The target is the YubB ferredoxin-like domain-containing protein from Mycolicibacterium.

Target sequence: MGYDAHSVDVNFTIPAADTDAALAAVNALTGCTYASLSDAIHEETFFEDCTEDAEYGFSFGFYSARWTLFTEKILKAVAPFAHPGSYARFQSGDDSLFGFLVADGCLQDEVGHFEWTTSRQSPPITRL

Starting nanobody, numbered sequentially along the chain: EVQLVESGGGLVQAGGSLRLSCVASGITISNDLMAWYRQPPGNERDWVATIALDYAKYADSVKGRFTVSRDNAKNTLYLQMNSLEPEDTATYYCWDLQYEIWGQGTLVTVSS

All structures and binding effects described here are computed estimates, and none has been tested by experiment.

## Variant 1: Gln98 to Asp

The starting nanobody is the first template. Its Gln98, in CDR3, makes a backbone hydrogen bond to target Lys73 and here becomes Asp. The substitution is predicted to hurt binding severely and is dropped. The model finds no reliable bound arrangement. Backbone bonding should still be open to Asp, so its charge or shorter side chain may be responsible.

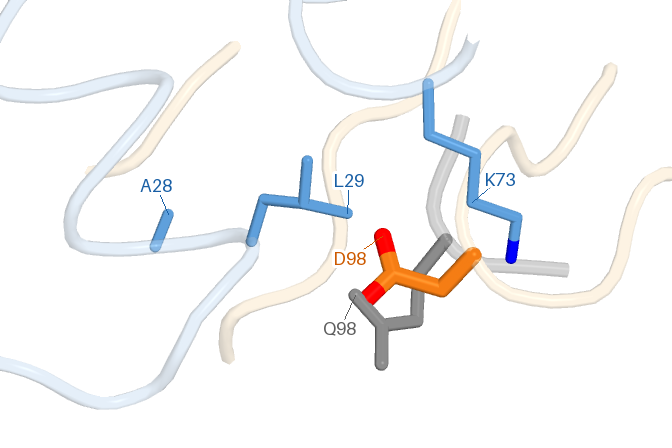
Binder Gln98 to Asp, with the old side chain in gray, the new one in orange, and target Ala28, Leu29 and Lys73 in blue. Here and below, any dashes link polar atoms that lie close in one sampled model; the discussion ignores those that don't recur across predictions.

## Variant 2: Asp54 to Glu, Gln98 to Lys

Binder Asp54, in CDR2, has no persistent target contact and becomes Glu, while Gln98, hydrogen-bonded to target Lys73, becomes Lys. In this variant, the modelled bond with the target is stronger than in the template, and both substitutions are carried forward.

Lys98 keeps the backbone hydrogen bond and also rests against target Leu29, whereas Glu54 still finds no lasting partner. This suggests a role for lysine's long aliphatic stem, although the paired change cannot assign the credit.

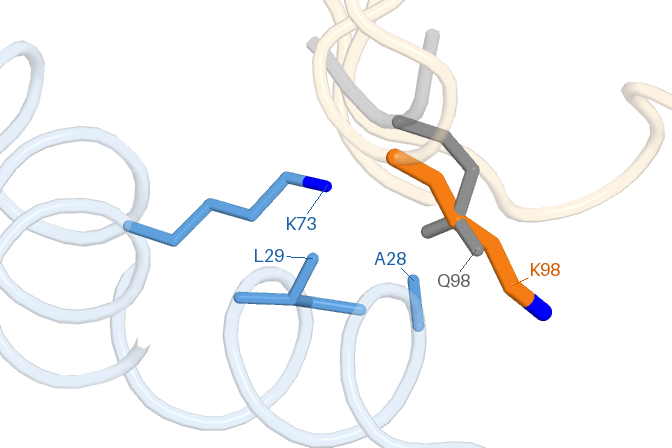
Binder Gln98 to Lys beside target Ala28, Leu29 and Lys73.

## Variant 3: Tyr55 to Leu

Binder Tyr55, in CDR2, lies across Asp20, Ala21 and Ala24 of a target helix and is replaced by Leu. In summary, the prediction is a major setback, and the template stands. Leu55 meets target Pro80 instead, and binder Thr50 loses its own contact with that proline. The binder apparently shifts when it has no broad ring to lay over the helix.

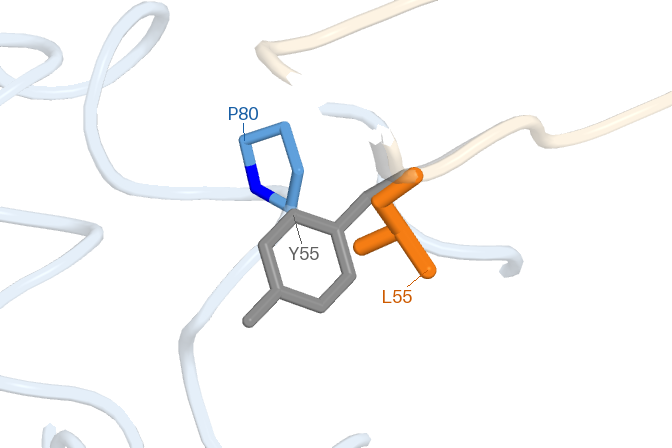
Binder Tyr55 to Leu with target Pro80, the old binder superimposed on the new pose.

## Variant 4: Leu97 to Ile

Binder Leu97, in CDR3, sits against the target's helical Lys76 and Ala77 and becomes Ile. This variant is expected to show weaker binding than the template and is not kept. Ile97 touches Lys76 and makes a backbone hydrogen bond to target Lys73, but leaves Ala77. Branching next to the backbone may fit this spot less well, despite added contacts from binder Leu33 and Trp47.

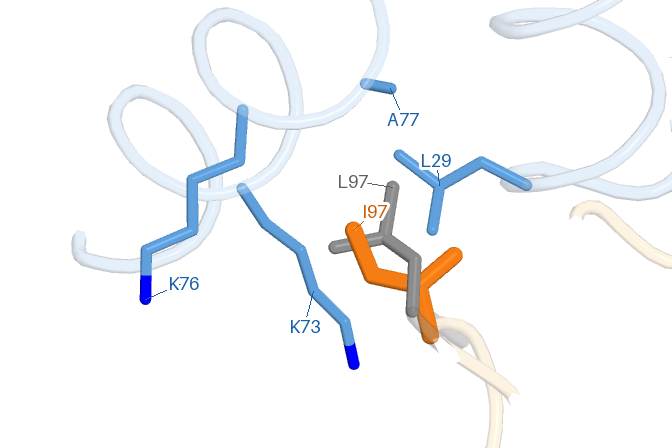
Binder Leu97 to Ile among target Leu29, Lys73, Lys76 and Ala77.

## Variant 5: Lys98 to Gly

Gly replaces binder Lys98, which touches target Leu29 and hydrogen-bonds to target Lys73. The variant is computed to be a much weaker binder than the template, so Lys stays. The backbone hydrogen bond survives, but the Leu29 contact disappears and packing shifts elsewhere. Glycine probably both removes useful surface and makes CDR3 more flexible.

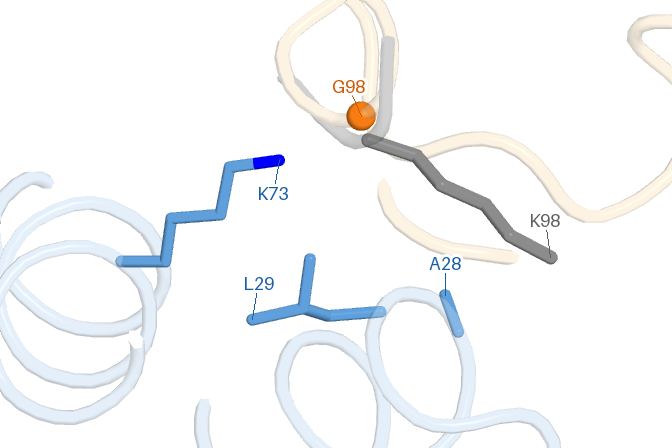
Binder Lys98 to Gly near target Ala28, Leu29 and Lys73.

## Variant 6: Leu53 to Phe

Binder Leu53, in CDR2, touches target Ala24 and becomes Phe. The variant's predicted affinity is higher than the template's, and it becomes the new template. Phe53 retains Ala24 and extends to target Asn27 and Ala28, although binder Ala52 loses touch with target Phe81. Small alanine side chains leave a helix face open, and a flat ring plausibly covers it better than Leu does.

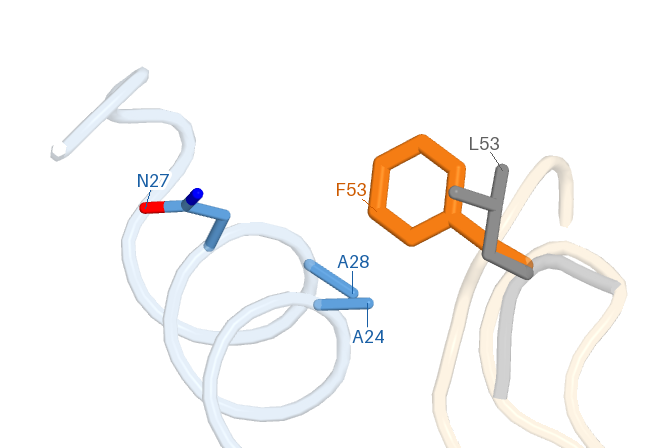
Binder Leu53 to Phe with target Ala24, Asn27 and Ala28.

## Variant 7: Glu100 to Gln

Binder Glu100, in CDR3, lies against target Lys73 and forms salt bridges with both Lys73 and Lys76. Changing it to Gln hurts computed binding badly, and the template is unchanged. Gln100 still touches Lys73, but the salt bridges vanish, as does a contact between binder Leu97 and Lys73. Since Gln is nearly the same size as Glu, the missing charge is the likely cause.

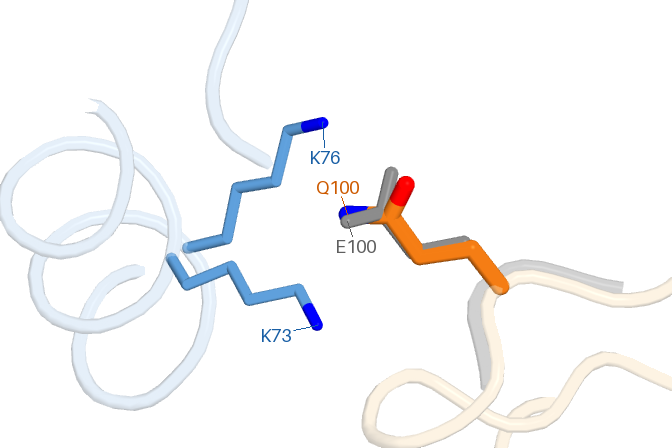
Binder Glu100 to Gln with target Lys73 and Lys76.

## Variant 8: Thr50 to Asn, Glu100 to Ser

Binder Thr50, a CDR2 residue touching target Pro80, becomes Asn, and Glu100, the partner of target Lys73 and Lys76, becomes Ser. Here the predicted bond with the target is far weaker than in the template, and neither change is kept. No dependable complex emerges. Losing the acid is a reasonable suspect, but Asn50 could also contribute.

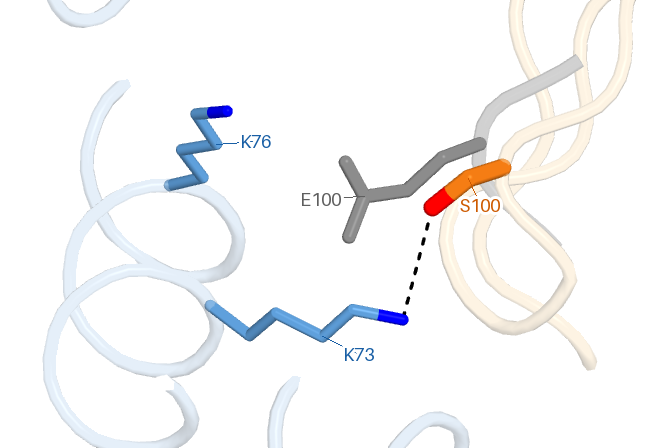
Binder Glu100 to Ser beside target Lys73 and Lys76.

## Variant 9: Lys57 to Gln

Binder Lys57, in CDR2, forms a salt bridge with target Asp18 and leans on target Phe81. Substituting Gln amounts to a neutral change in predicted binding, and the template retains Lys.

Gln57 gives up the salt bridge but touches target Pro80 as well as Phe81. Elsewhere, binder Leu33 reaches target Ala25, and binder Glu100 loses its bridge to target Lys76. Either these salt bridges contribute little or the added packing offsets their loss.

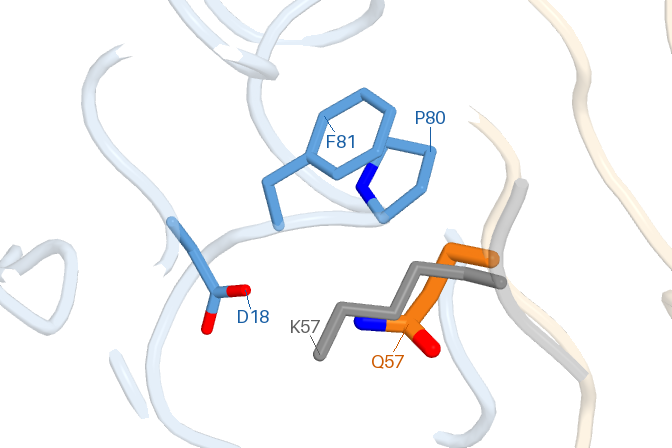
Binder Lys57 to Gln with target Asp18, Pro80 and Phe81.

## Variant 10: Tyr55 to Asp, Leu97 to Tyr

Asp replaces binder Tyr55, which covers target Asp20, Ala21 and Ala24, and Tyr replaces binder Leu97, which touches target Lys73, Lys76 and Ala77. The variant is expected to bind far more weakly than the template and is set aside.

Asp55 only grazes Ala24, Tyr97 keeps Lys76 and Ala77 but not Lys73, and binder Glu100 no longer bridges to Lys76. Lost coverage at position 55, extra bulk at 97, or both could explain the result.

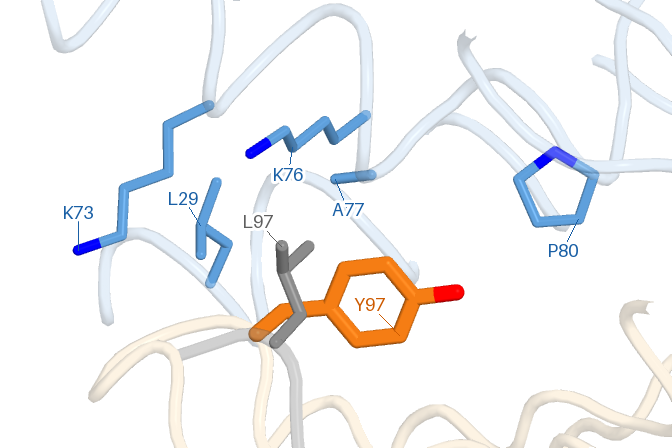
Binder Leu97 to Tyr among target Leu29, Lys73, Lys76, Ala77 and Pro80.

## Variant 11: Leu97 to Glu

Binder Leu97, nestled against target Lys73, Lys76 and Ala77, now becomes Glu. This is a far weaker binder than the template in the prediction, and Leu stays. The model cannot place the nanobody with confidence. Although the lysines carry positive tips, this position probably faces their hydrocarbon stems and the alanine methyl, a poor setting for a carboxylate.

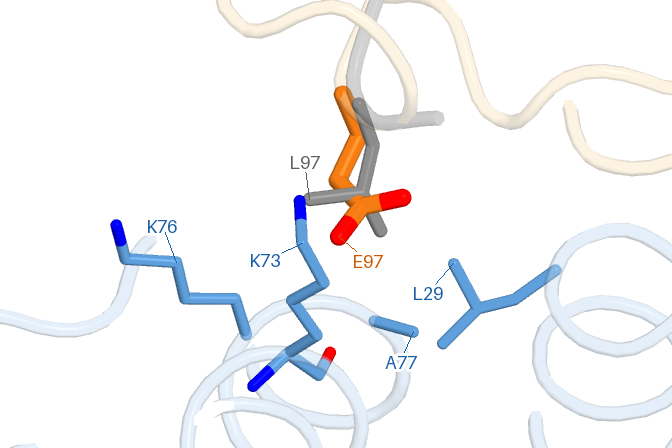
Binder Leu97 to Glu with target Leu29, Lys73, Lys76 and Ala77.

## Variant 12: Tyr55 to Lys

Lys takes the place of binder Tyr55 over target Asp20, Ala21 and Ala24. Modelled affinity is much lower than the template's, so the change is discarded. Lys55 touches Ala21, hydrogen-bonds to the backbone of target Ala17 and forms a salt bridge with target Asp18. However, binder Phe53 loses target Ala28, and binder Glu100 loses its bridge to target Lys76. The new polar contacts seemingly cannot replace the ring's packing.

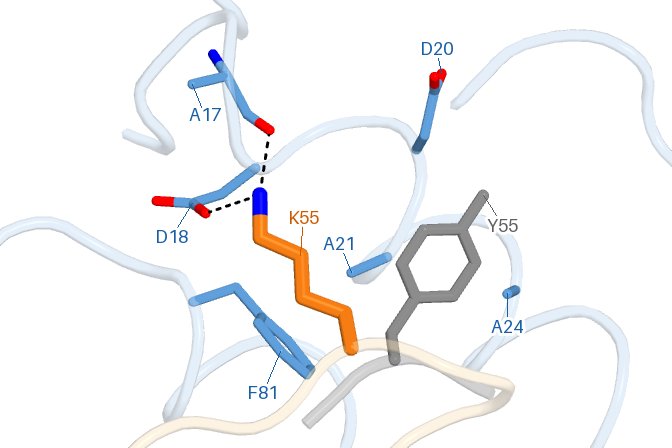
Binder Tyr55 to Lys with target Ala17, Asp18, Asp20, Ala21, Ala24 and Phe81.

## Variant 13: Asn31 to Val, Phe53 to Leu

Binder Asn31, in CDR1, just brushes target Ala28 and becomes Val, while Phe53, spanning target Ala24, Asn27 and Ala28, reverts to Leu. Together they are predicted to hurt binding greatly, and the template stands.

Val31 remains marginal and Leu53 reaches only Ala24, though binder Ala52 regains target Phe81. Reduced helix coverage fits the lesson of variant 6, but this loss is larger than that gain, so Val31 may add a cost.

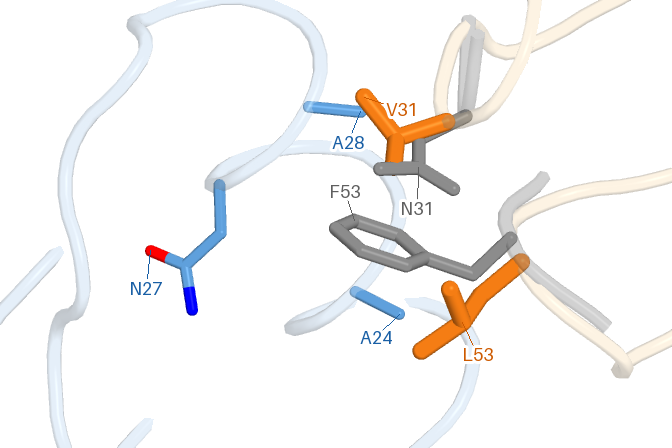
Binder Phe53 to Leu and Asn31 to Val, with target Ala24, Asn27 and Ala28.

## Variant 14: Tyr55 to Asp

Binder Tyr55, over target Asp20, Ala21 and Ala24, becomes Asp, this time alone. The computed bond with the target is far weaker than in the template, and Tyr stays. Asp55 touches only Ala21, binder Phe53 leaves target Ala24 and Ala28, and binder Glu100 loses its bridge to target Lys76. A short acid probably covers too little and may be repelled by the target's nearby aspartates. This substitution could by itself account for variant 10.

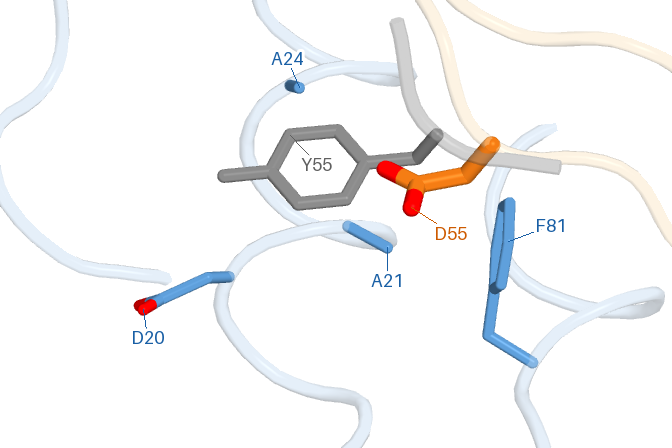
Binder Tyr55 to Asp near target Asp20, Ala21, Ala24 and Phe81.

## Variant 15: Ala52 to Tyr

Binder Ala52, in CDR2, faces target Ala25 and is enlarged to Tyr. The predicted result is a large setback, and the template keeps Ala. No trustworthy binding geometry is found. Two alanines in contact imply a narrow gap, which a tyrosine ring probably overfills.

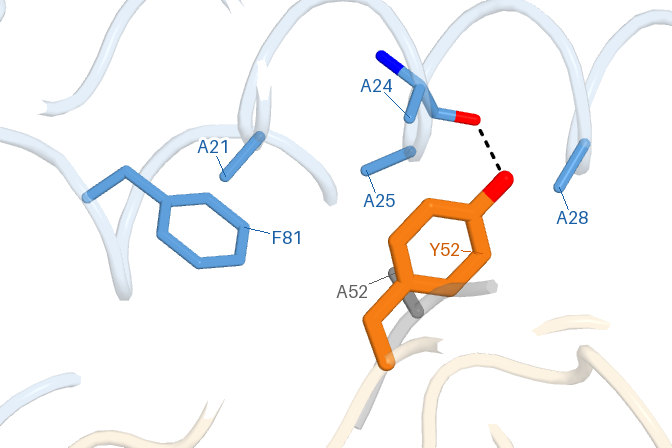
Binder Ala52 to Tyr among target Ala21, Ala24, Ala25, Ala28 and Phe81.

## Variant 16: Lys98 to Gln

Binder Lys98, with its contact to target Leu29 and backbone hydrogen bond to target Lys73, returns to Gln while binder Glu54 remains. The variant is expected to show weaker binding than the template and is not adopted. Gln98 preserves the hydrogen bond but misses Leu29. This isolates position 98 and supports Lys as a contributor to the gain in variant 2.

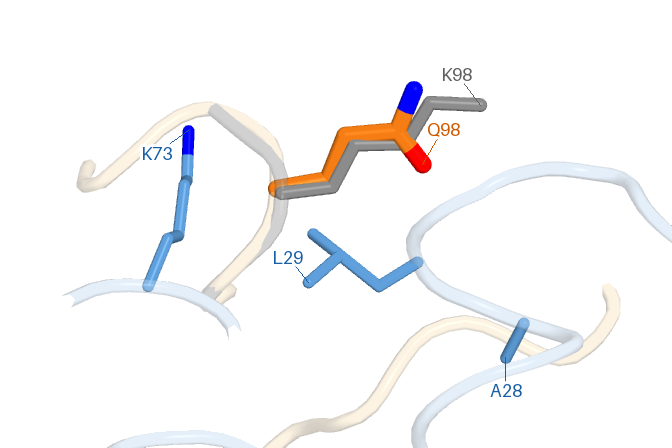
Binder Lys98 to Gln with target Ala28, Leu29 and Lys73.

## Variant 17: Thr50 to Asn, Tyr55 to His

Binder Thr50, against target Pro80, becomes Asn, and Tyr55, against target Asp20, Ala21 and Ala24, becomes His. The variant is modelled as a much weaker binder than the template, and both substitutions are dropped.

Asn50 keeps Pro80 and adds a hydrogen bond to the backbone of target Gly105. His55 touches only Ala21, while binder Phe53 loses target Ala28 and binder Glu100 loses its bridge to target Lys76. These losses resemble those of other Tyr55 replacements, though neither substitution is tested alone.

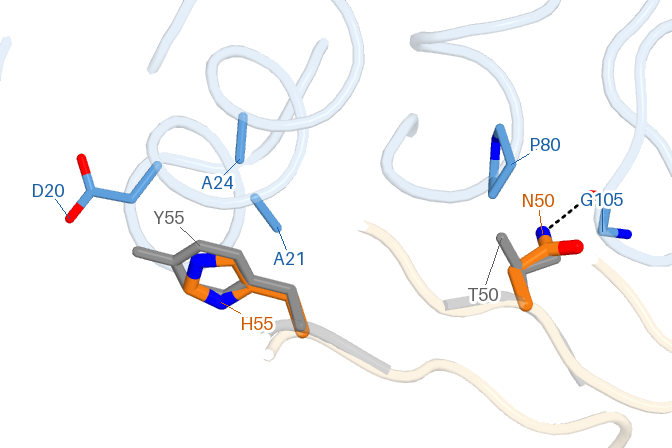
Binder Tyr55 to His and Thr50 to Asn, with target Asp20, Ala21, Ala24, Pro80 and Gly105.

## Variant 18: Glu100 to Ser

Ser alone replaces binder Glu100, the salt-bridge partner of target Lys73 and Lys76. Compared with the template's, the predicted affinity is far lower, so Glu remains. Ser100 hydrogen-bonds to Lys73, but the salt bridges are gone and binder Leu97 loses Lys73. As with Gln, a neutral polar group appears to be a poor substitute for the charge.

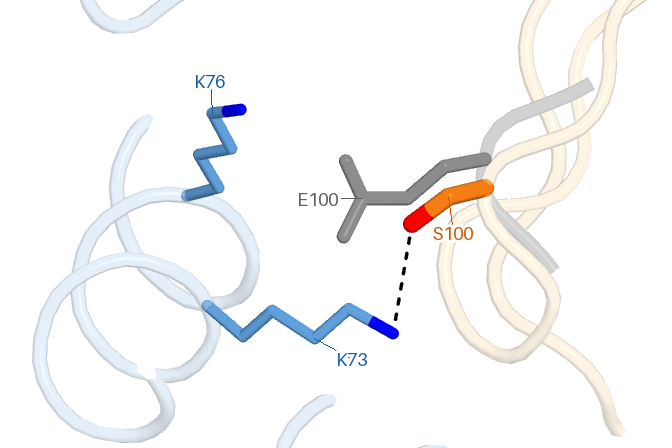
Binder Glu100 to Ser with target Lys73 and Lys76.

## Variant 19: Ala52 to Val

Binder Ala52, in contact with target Ala25, becomes Val. The substitution is predicted to help binding and joins the template. Val52 keeps Ala25 and reaches target Phe81, restoring a contact lost when Phe53 entered the binder. Its two extra methyl groups probably fill a space that Ala leaves open and that is too small for Tyr.

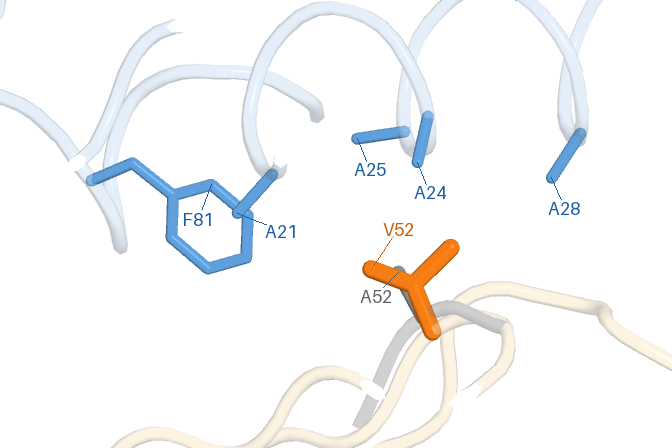
Binder Ala52 to Val among target Ala21, Ala24, Ala25, Ala28 and Phe81.

## What the predictions favor

The best design is variant 19, which carries Ala52 to Val, Leu53 to Phe, Asp54 to Glu and Gln98 to Lys. It is predicted to bind far better than the starting nanobody, and its interface is modelled with confidence.

Final sequence: EVQLVESGGGLVQAGGSLRLSCVASGITISNDLMAWYRQPPGNERDWVATIVFEYAKYADSVKGRFTVSRDNAKNTLYLQMNSLEPEDTATYYCWDLKYEIWGQGTLVTVSS

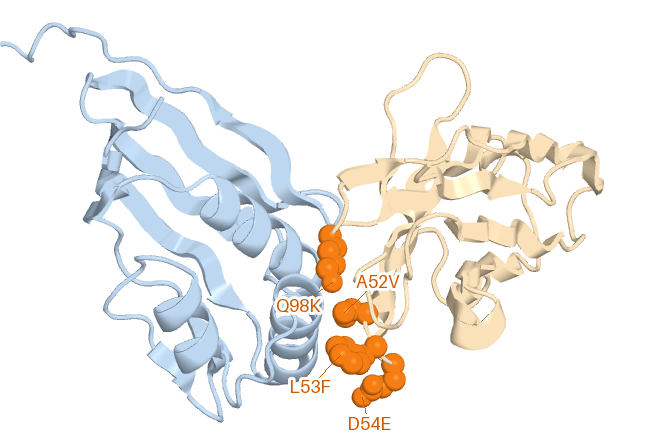
The whole final complex, with the target in pale blue, the binder in pale orange and side chains that differ from the start as orange spheres.

In CDR2, the predictions favor close packing over the target's alanine-rich helix: a modest hydrophobic residue such as Val at 52, Phe at 53 and Tyr at 55. Every variant lacking that tyrosine fares much worse, even when it gains polar contacts.

In CDR3, they favor Leu at 97 against target Lys73, Lys76 and Ala77, with Glu at 100 pairing with the lysine charges. Lys is preferred at binder position 98, although its contact with target Leu29 is absent from the final model, leaving the reason uncertain.

Binder position 57 accepts Lys or Gln, and Glu54 has no demonstrated benefit of its own. Binder Leu33, Trp47 and Thr50 touch target Ala77, the Asp104–Gly105 loop and Pro80 respectively, but none is varied alone, so their preferences remain open. The predictions argue against a bulky ring at binder position 52, Ile or Glu at 97, Asp or Gly at 98, and removing the negative charge at 100.